The target is an allene oxide cyclase barrel-like domain-containing protein from Streptomycetaceae.

Target sequence: MHHLKRVGLSAATGLAALLACAAPASAVGDDTYDPSHQETLFHLITQPTDQSFLDLDGLGPSQGDELIISGNVLQNSQQVGTFSEVCTITRVAPPDQSDLLCEGTLVLPQGQITFQGRFTIMAGGPSDVTLAITGGTGVYRTAHGFIQAVNPGAAQTEIVVHLIP

Starting minibinder: MVIRFTPNVVAIEVIAVGDDKSELRLYDEDGDVIDVYPFPQPKPDPRLIFFLIFLLYFFSPGVDDNDRIKFDIEYDDDRLVVRYRLVKDDD

Computed backbone of the complex, before any changes:
């Protein structure tokens, strides 16, 4: 006799479209003590259109597995670009925690912005995530700064780009 | 194995087929099979519960912050199913 066990779990927040880590970064930031008048803020939405999980061993999250995402970048509800992101699982801790190393690119009308960061995903749901800007092309060729993913549990994720050109 | 997700996936099943194989099946909200993937284990392992929750949590469509996501889990010796659903705050 087979018993189907029914267990309900609750998630109070939406899903991260950027595959954001649930653990927020905590740091003493230079932006707190040097509010950069050189910093430019972009408010964008990332909207995944193609997403895949590469499960190397078929046994659930394991080191080397990848989350692969591409999609649209929106500004004021208009598509202004696209994005690609790959996250690699670098460590699986207790069954509900995975460390992800993520890298990606925003492709915008005037150039590209690249970003990178590491997060931990937990069963408790998404949290805000911060990713370092690692460079760019075109008008962004000297870019640095960081990207915050806000409310990263929705089918669309708001991101705030803190660009230092 | 590469599992491709679309926004309309609401349930994932790992089910034994025959004596030494299983399948991973994706379902839409109408209960129709969207995709099927071979799964290398002969039967589902309950350690997969968090893996299937993880996949649904990050790859299924979210809604605005007013809705809550719940996961229903059904498991026996041959079958593991995780299904997400949206729950209104007042109900």

All structures here, and the effect of every sequence change, come from prediction rather than measurement.

## Mutant 1

The binder takes tyrosine in place of Phe50, tryptophan in place of Tyr57 and glycine in place of Ser60. It is predicted to bind more tightly and becomes the parent sequence, the basis for further swaps.

On the binder's helix, Tyr57 lay against target Ala11, Leu15 and Pro126. The broader tryptophan keeps Pro126 and reaches Ile121, Gly125, Pro152 and Gly153. Binder Tyr50 retains only target Asp96, while Gly60 brushes target Ala154 and Ala155. The larger ring may help, but the swaps share the credit.

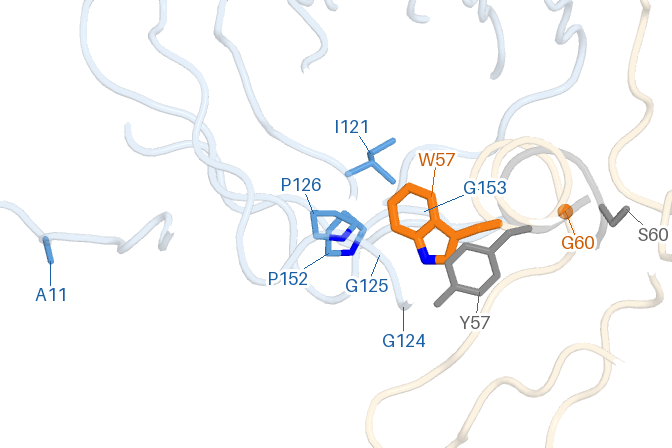
Tryptophan in place of Tyr57 and glycine in place of Ser60, with old side chains gray, new ones orange, and target residues including Ile121, Pro126 and Pro152 blue. In every panel, a dashed line is a polar contact in that particular model; the discussion ignores those that don't recur across predictions.

## Mutant 2

Isoleucine in place of Val2, valine in place of Phe39 and methionine in place of Phe54 are favored by the calculation and carried forward.

In the binder's strands, two glancing contacts become nonpolar packing: Ile2 on target Leu54, and Val39 on target Leu59. Helix residue Met54 keeps target Ile121 and trades Leu67 for Phe53. As the binder shifts, its Val14, Leu24 and Leu48 also gather around target Leu59, whose burial plausibly contributes.

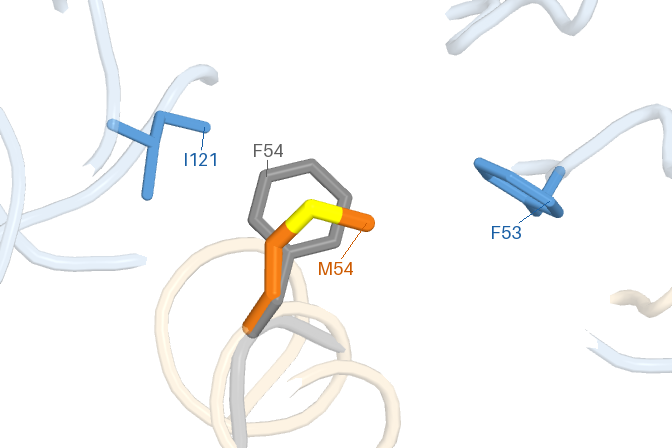
Methionine in place of Phe54 near target Phe53 and Ile121, with the old binder overlaid on the new pose.

## Mutant 3

With glutamine in place of Arg4, isoleucine in place of Phe51 and alanine in place of Phe58, the binder is predicted to bind far more weakly. The parent sequence stays.

The mutant cannot be placed reliably, so only the old contacts offer clues. Arg4 formed a salt bridge with target Asp50, Phe51 covered target Phe53 and the Leu59 loop, and Phe58 reached target Leu67, Phe119 and Ile121. Removing both rings probably strips away much of the hydrophobic interface.

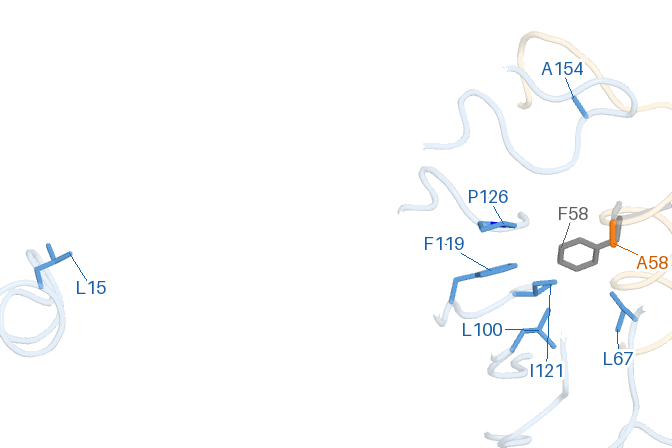
Alanine in place of Phe58, with target Leu67, Leu100, Phe119 and Ile121.

## Mutant 4

Tyrosine in place of Trp57, tryptophan in place of Pro61 and lysine in place of Asp72 are strongly disfavored by the calculation and dropped.

The binder docks differently. Trp57 hydrogen-bonded to the backbone of target Thr13 and rested on Gly125 and Pro126; tyrosine bonds to target Gly153 instead. Trp61 finds target Gln51, and position 72 leaves target Leu4. Any of the swaps could drive the rearrangement.

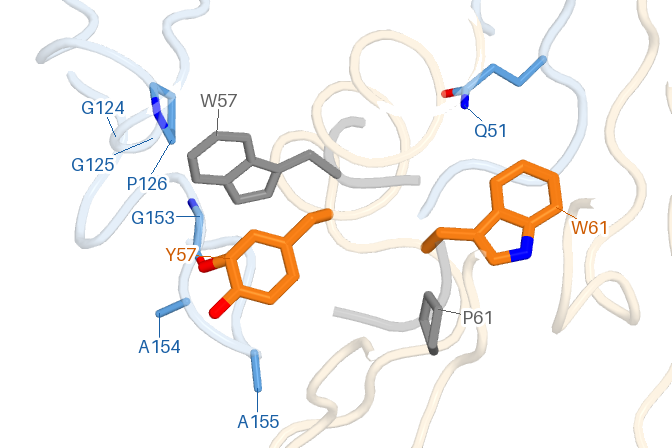
Tyrosine in place of Trp57 and tryptophan in place of Pro61, with target Gln51, Pro126 and Gly153.

## Mutant 5

Methionine in place of Gln41, valine in place of Phe59 and tyrosine in place of Asp65 leave predicted binding about the same, and the parent sequence stands.

Val59 still touches target Gln51 but loses the hydrogen bond to it, along with packing on Leu67 and Ile69. Tyr65 gives up a hydrogen bond to target Asn151. Met41, now lying against target Leu59, may compensate.

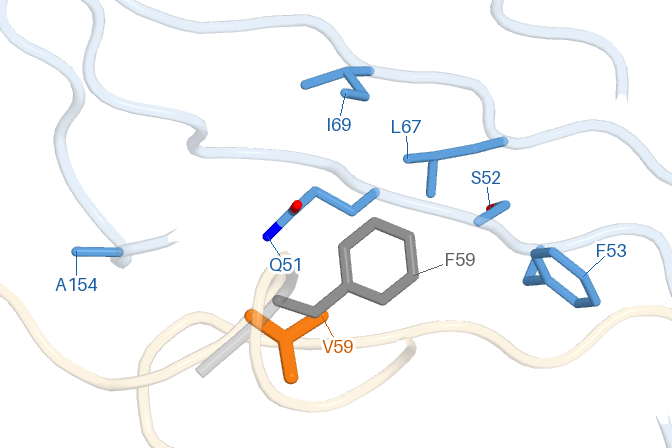
Valine in place of Phe59, with target Gln51, Leu67 and Ile69.

## Mutant 6

Histidine in place of Arg4, methionine in place of Leu48 and glutamine in place of Phe51 are predicted to weaken binding and are not kept.

His4 exchanges the salt bridge for a hydrogen bond to target Ser52. Polar Gln51 holds only target Pro61, and binder positions 14, 24, 39 and 48 also release target Leu59. The breakup of this nonpolar cluster is a likely cost.

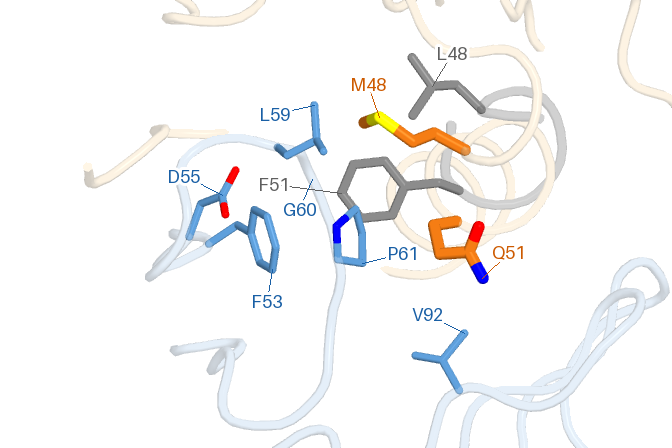
Glutamine in place of Phe51 and methionine in place of Leu48, with target Phe53, Leu59 and Pro61.

## Mutant 7

This mutant has glutamine in place of Pro7, tyrosine in place of Trp57 and isoleucine in place of Phe59. It is predicted to bind much more weakly and is discarded.

No reliable arrangement emerges. Binder Pro7 only grazed the target, and position 59 tolerated valine in mutant 5. Suspicion therefore falls on losing Trp57 from target Gly125 and Pro126, as in mutant 4, though neither mutant isolates that swap.

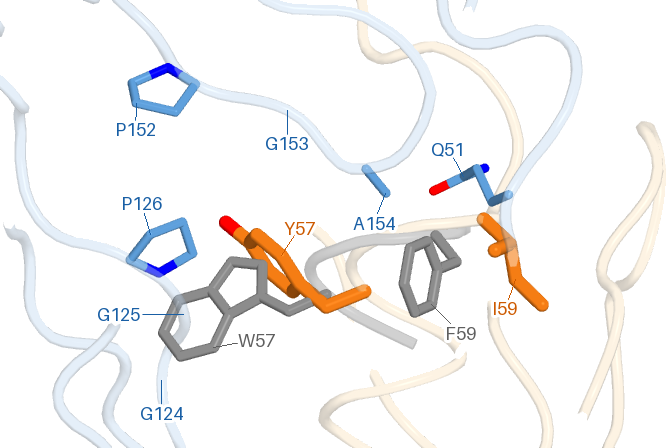
Tyrosine in place of Trp57 and isoleucine in place of Phe59, with target Gln51, Gly125 and Pro126.

## Mutant 8

Valine in place of Gly60, leucine in place of Gly62 and serine in place of Ile73 are predicted to weaken binding sharply, so the parent sequence remains.

Val60 preserves a backbone hydrogen bond with target Ala155 and Leu62 gains target Gln156, but binder Phe58 slips off target Ile121. Position 73 has no lasting contact either way. The loop may need glycine's flexibility, or Ile73 may support the binder's own fold.

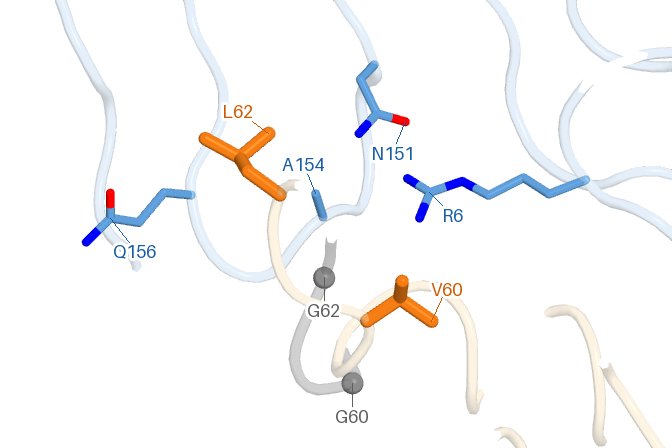
Leucine in place of Gly62 and valine in place of Gly60 near target Ala154 and Gln156, with the old binder overlaid on the new pose.

## Mutant 9

A single swap, valine in place of Leu24, is heavily disfavored by the calculation and set aside.

Leucine reached target Leu59 from the binder's third strand; valine, one carbon shorter, does not. The binder shifts, and its Phe51, Met54 and Phe58 lose target Leu59, Phe53 and Leu67 respectively. Side-chain length here appears to help seat the whole helix.

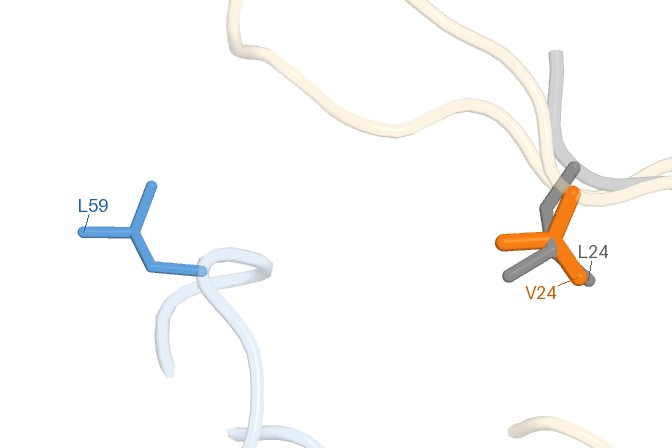
Valine in place of Leu24, with target Leu59.

## Mutant 10

Given lysine in place of Leu48, arginine in place of Asp67 and phenylalanine in place of Ile69, the binder is predicted to bind more weakly. The parent sequence is unchanged.

Lys48 hydrogen-bonds to the backbone of target Leu59 instead of packing against it, and binder Val14, Leu24 and Val39 lose that leucine too. Binder positions 67 and 69 make no stable contact. A polar bond seems a poor substitute for the nonpolar cluster.

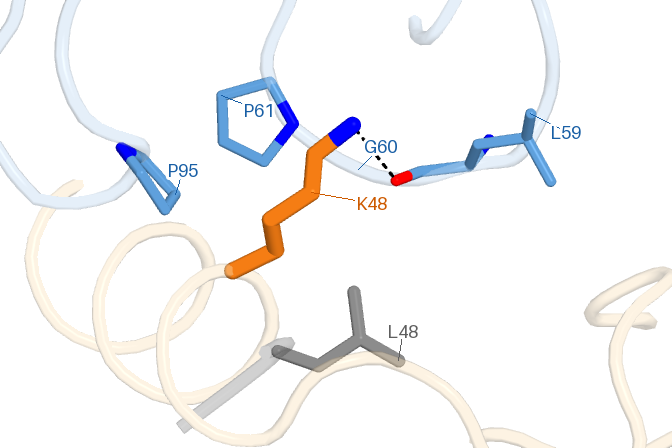
Lysine in place of Leu48, with target Leu59, Gly60, Pro61 and Pro95.

## Mutant 11

Glutamine in place of Phe5, alone, is predicted to weaken binding greatly and is not adopted.

Phe5 paired backbone to backbone with target Gln51, which glutamine merely skims. Binder Val14, Leu24 and Val39 again leave target Leu59, and new hydrogen bonds from Tyr50 do not rescue the design. Since the lost bond involves only backbone atoms, the ring probably acts by holding the strand in position.

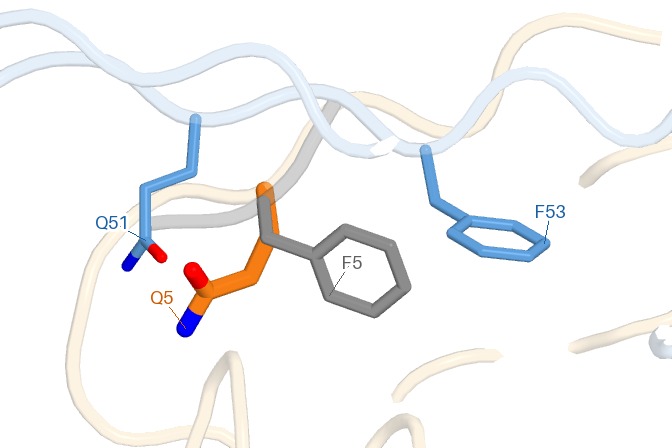
Glutamine in place of Phe5, with target Gln51 and Phe53.

## Mutant 12

Isoleucine in place of Arg4, aspartate in place of Pro7 and glutamate in place of Asp72 make little difference to the calculation, and the parent sequence is retained.

Ile4 cannot form the salt bridge to target Asp50, Glu72 loses target Leu4, and Asp7 remains peripheral. Those contacts look dispensable, which points to the helix swaps as the trouble in mutants 3 and 6.

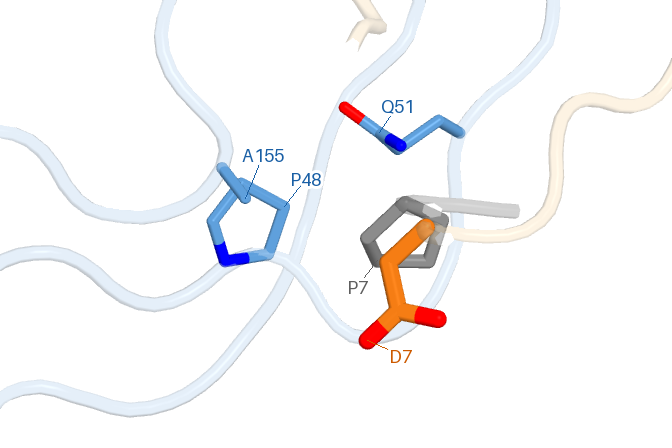
Aspartate in place of Pro7, with target Pro48, Gln51 and Ala155.

## Mutant 13

Arginine in place of Ile69 is predicted to strengthen binding and enters the parent sequence.

On the binder's fifth strand, isoleucine made no lasting contact, whereas the longer arginine just reaches target Gly153 as the binder shifts. The gain belongs to this swap, although so light a touch does not explain it.

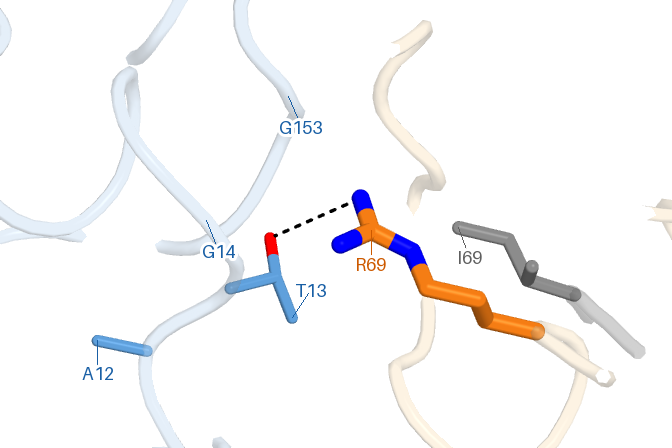
Arginine in place of Ile69, with target Ala12, Thr13, Gly14 and Gly153.

## Mutant 14

With asparagine in place of Asp32, aspartate in place of Pro40 and asparagine in place of Tyr50, the mutant is predicted to bind more tightly. It becomes the parent sequence.

Tyr50 spread over target Pro95, Asp96, Gln97 and Ala123 and bonded to Ser98. The compact Asn50 concentrates on target Asp96, whose carboxylate suits an amide hydrogen-bond donor. Elsewhere, binder Phe59 gains target Ser52, and the backbone of Asp64 bonds to target Asn151. The two loop swaps make no stable contact but could act indirectly.

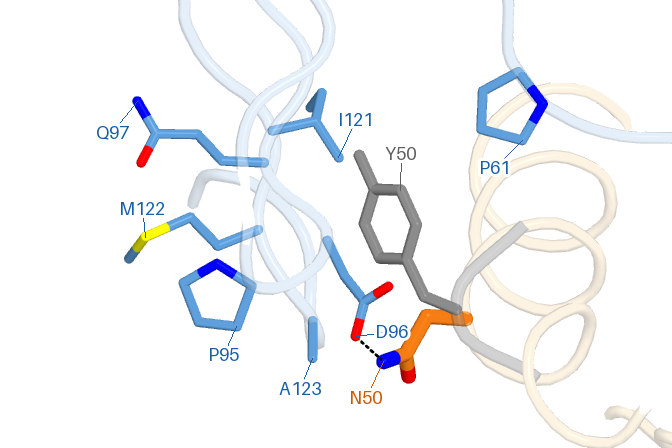
Asparagine in place of Tyr50, with target Pro95, Asp96 and Ala123.

## Mutant 15

Tyrosine in place of Asn50, valine in place of Arg83 and lysine in place of Asp89 are disfavored by the calculation and left behind.

Tyrosine rests on target Pro95, Asp96 and Ala123 without asparagine's hydrogen bond. Binder Phe59 and Asp64 also lose their bonds to target Gln51 and Asn151. With the other swaps outside the interface, this supports a preference for Asn50 without proving it.

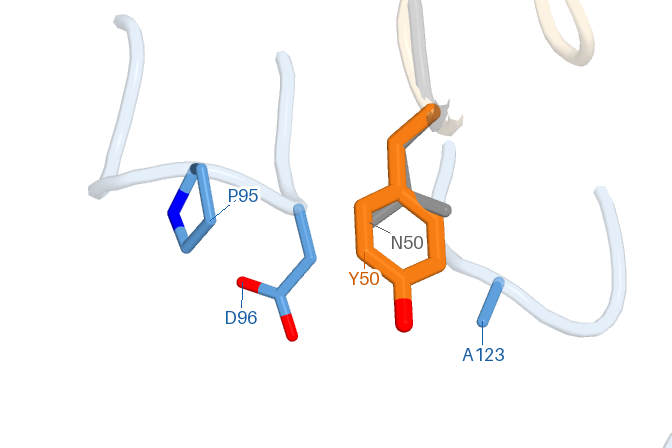
Tyrosine in place of Asn50 near target Pro95, Asp96 and Ala123, with the old binder overlaid on the new pose.

## Mutant 16

Methionine in place of Leu55, leucine in place of Phe59 and glycine in place of Asn66 give a binder predicted to bind far more weakly. The parent sequence holds.

Met55 still meets target Phe53, and Leu59 keeps target Phe53, Leu67 and Ile69, though no longer packing against Gln51 and Ser52. Binder positions 64 and 66 both let go of target Asn151. Given the earlier tolerance of valine at position 59, the loop's loss may matter more.

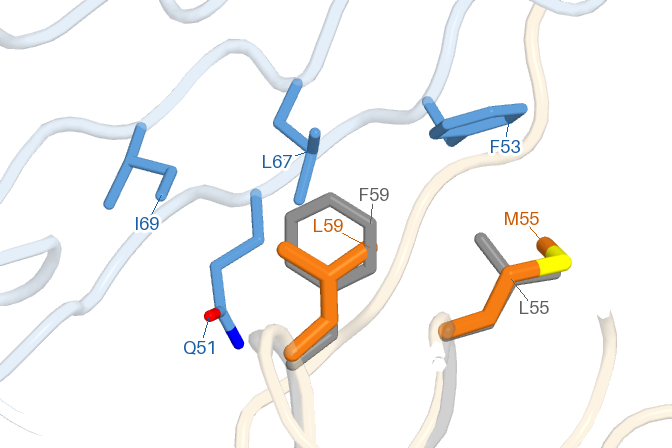
Leucine in place of Phe59 and methionine in place of Leu55 near target Phe53, Leu67 and Ile69, with the old binder overlaid on the new pose.

## Mutant 17

Leucine in place of Phe5, valine in place of Phe58 and threonine in place of Arg69 are predicted to weaken binding and go no further.

Unlike glutamine, Leu5 preserves the pairing with target Gln51. Val58 keeps target Leu67 but falls short of Leu100, Phe119 and Ile121. Thr69 loses the hydrogen bond that arginine now makes to the backbone of target Pro152. Either loss could account for the result.

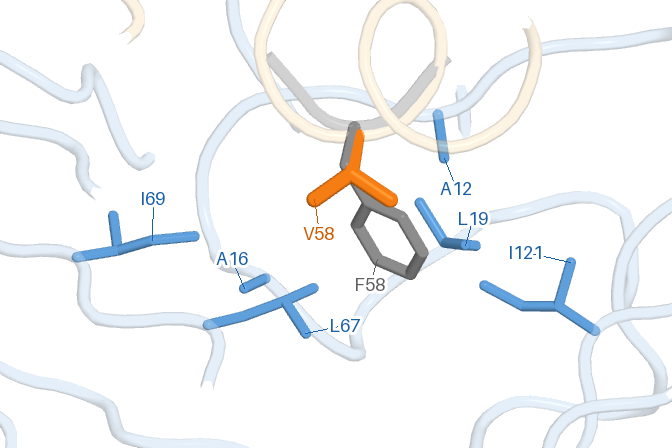
Valine in place of Phe58 near target Leu67, Ile69 and Ile121, with the old binder overlaid on the new pose.

## Mutant 18

Aspartate in place of Lys70 leaves predicted binding essentially unchanged and is not taken up.

Neither side chain engages the target consistently, which may be why reversing the charge is tolerated. Binder Asp64 loses its bond to target Asn151, suggesting that this bond alone counts for little.

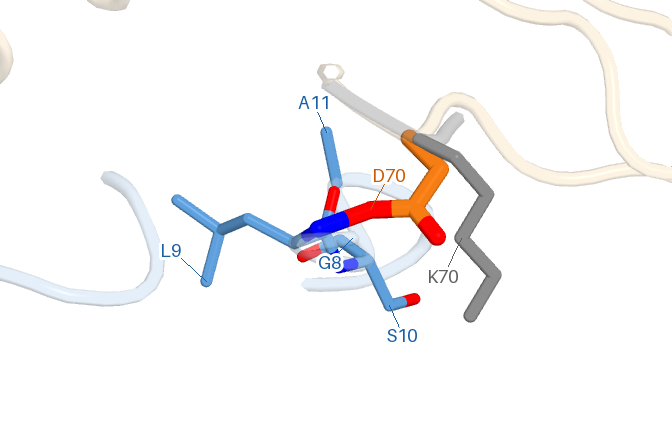
Aspartate in place of Lys70 near target Gly8 to Ala11, with the old binder overlaid on the new pose.

## What the predictions favor

The best design is mutant 14, predicted to bind far more tightly than the starting binder, with a confidently modelled interface.

Its sequence: MIIRFTPNVVAIEVIAVGDDKSELRLYDEDGNVIDVYPVDQPKPDPRLINFLIMLLWFFGPGVDDNDRRKFDIEYDDDRLVVRYRLVKDDD

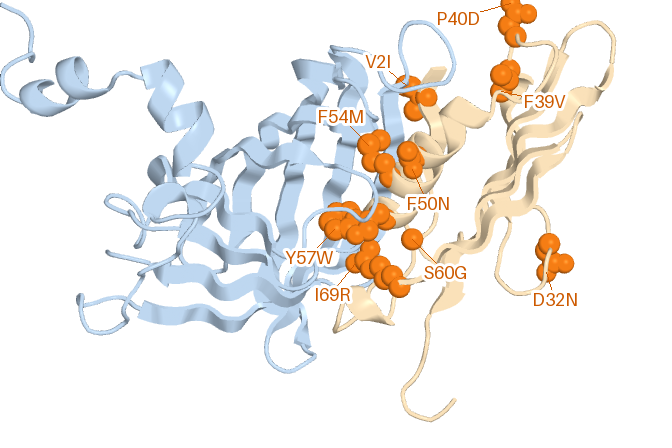
The final complex, with the target pale blue, the binder pale orange, and side chains that differ from the start as orange spheres.

The predictions favor a binder whose Met1, Ile3 and Phe5 pair through their backbones with target Asp55, Phe53 and Gln51, with a bulky nonpolar residue at position 5. Its helix supplies large hydrophobic side chains: Phe51, Met54, Leu55 and Phe59 around target Phe53, and Phe58 against target Leu67, Leu100, Phe119 and Ile121. Binder Leu24, Val39, Leu48 and Phe51 enclose target Leu59.

At the edges, the favored design sets tryptophan at 57 against target Gly125, a small amide at 50 beside target Asp96, and arginine at 69 by target Pro152. Binder Gly60 and Asn66 meet target Ala155 and Asn151.

The calculation most clearly disfavors shortening binder Leu24 or making position 5 polar. Combined swaps also argue against shrinking the rings at 51, 57 and 58, putting charge at 48, or replacing the glycines at 60 and 62, whereas binder Arg4 and Lys70 appear open to change.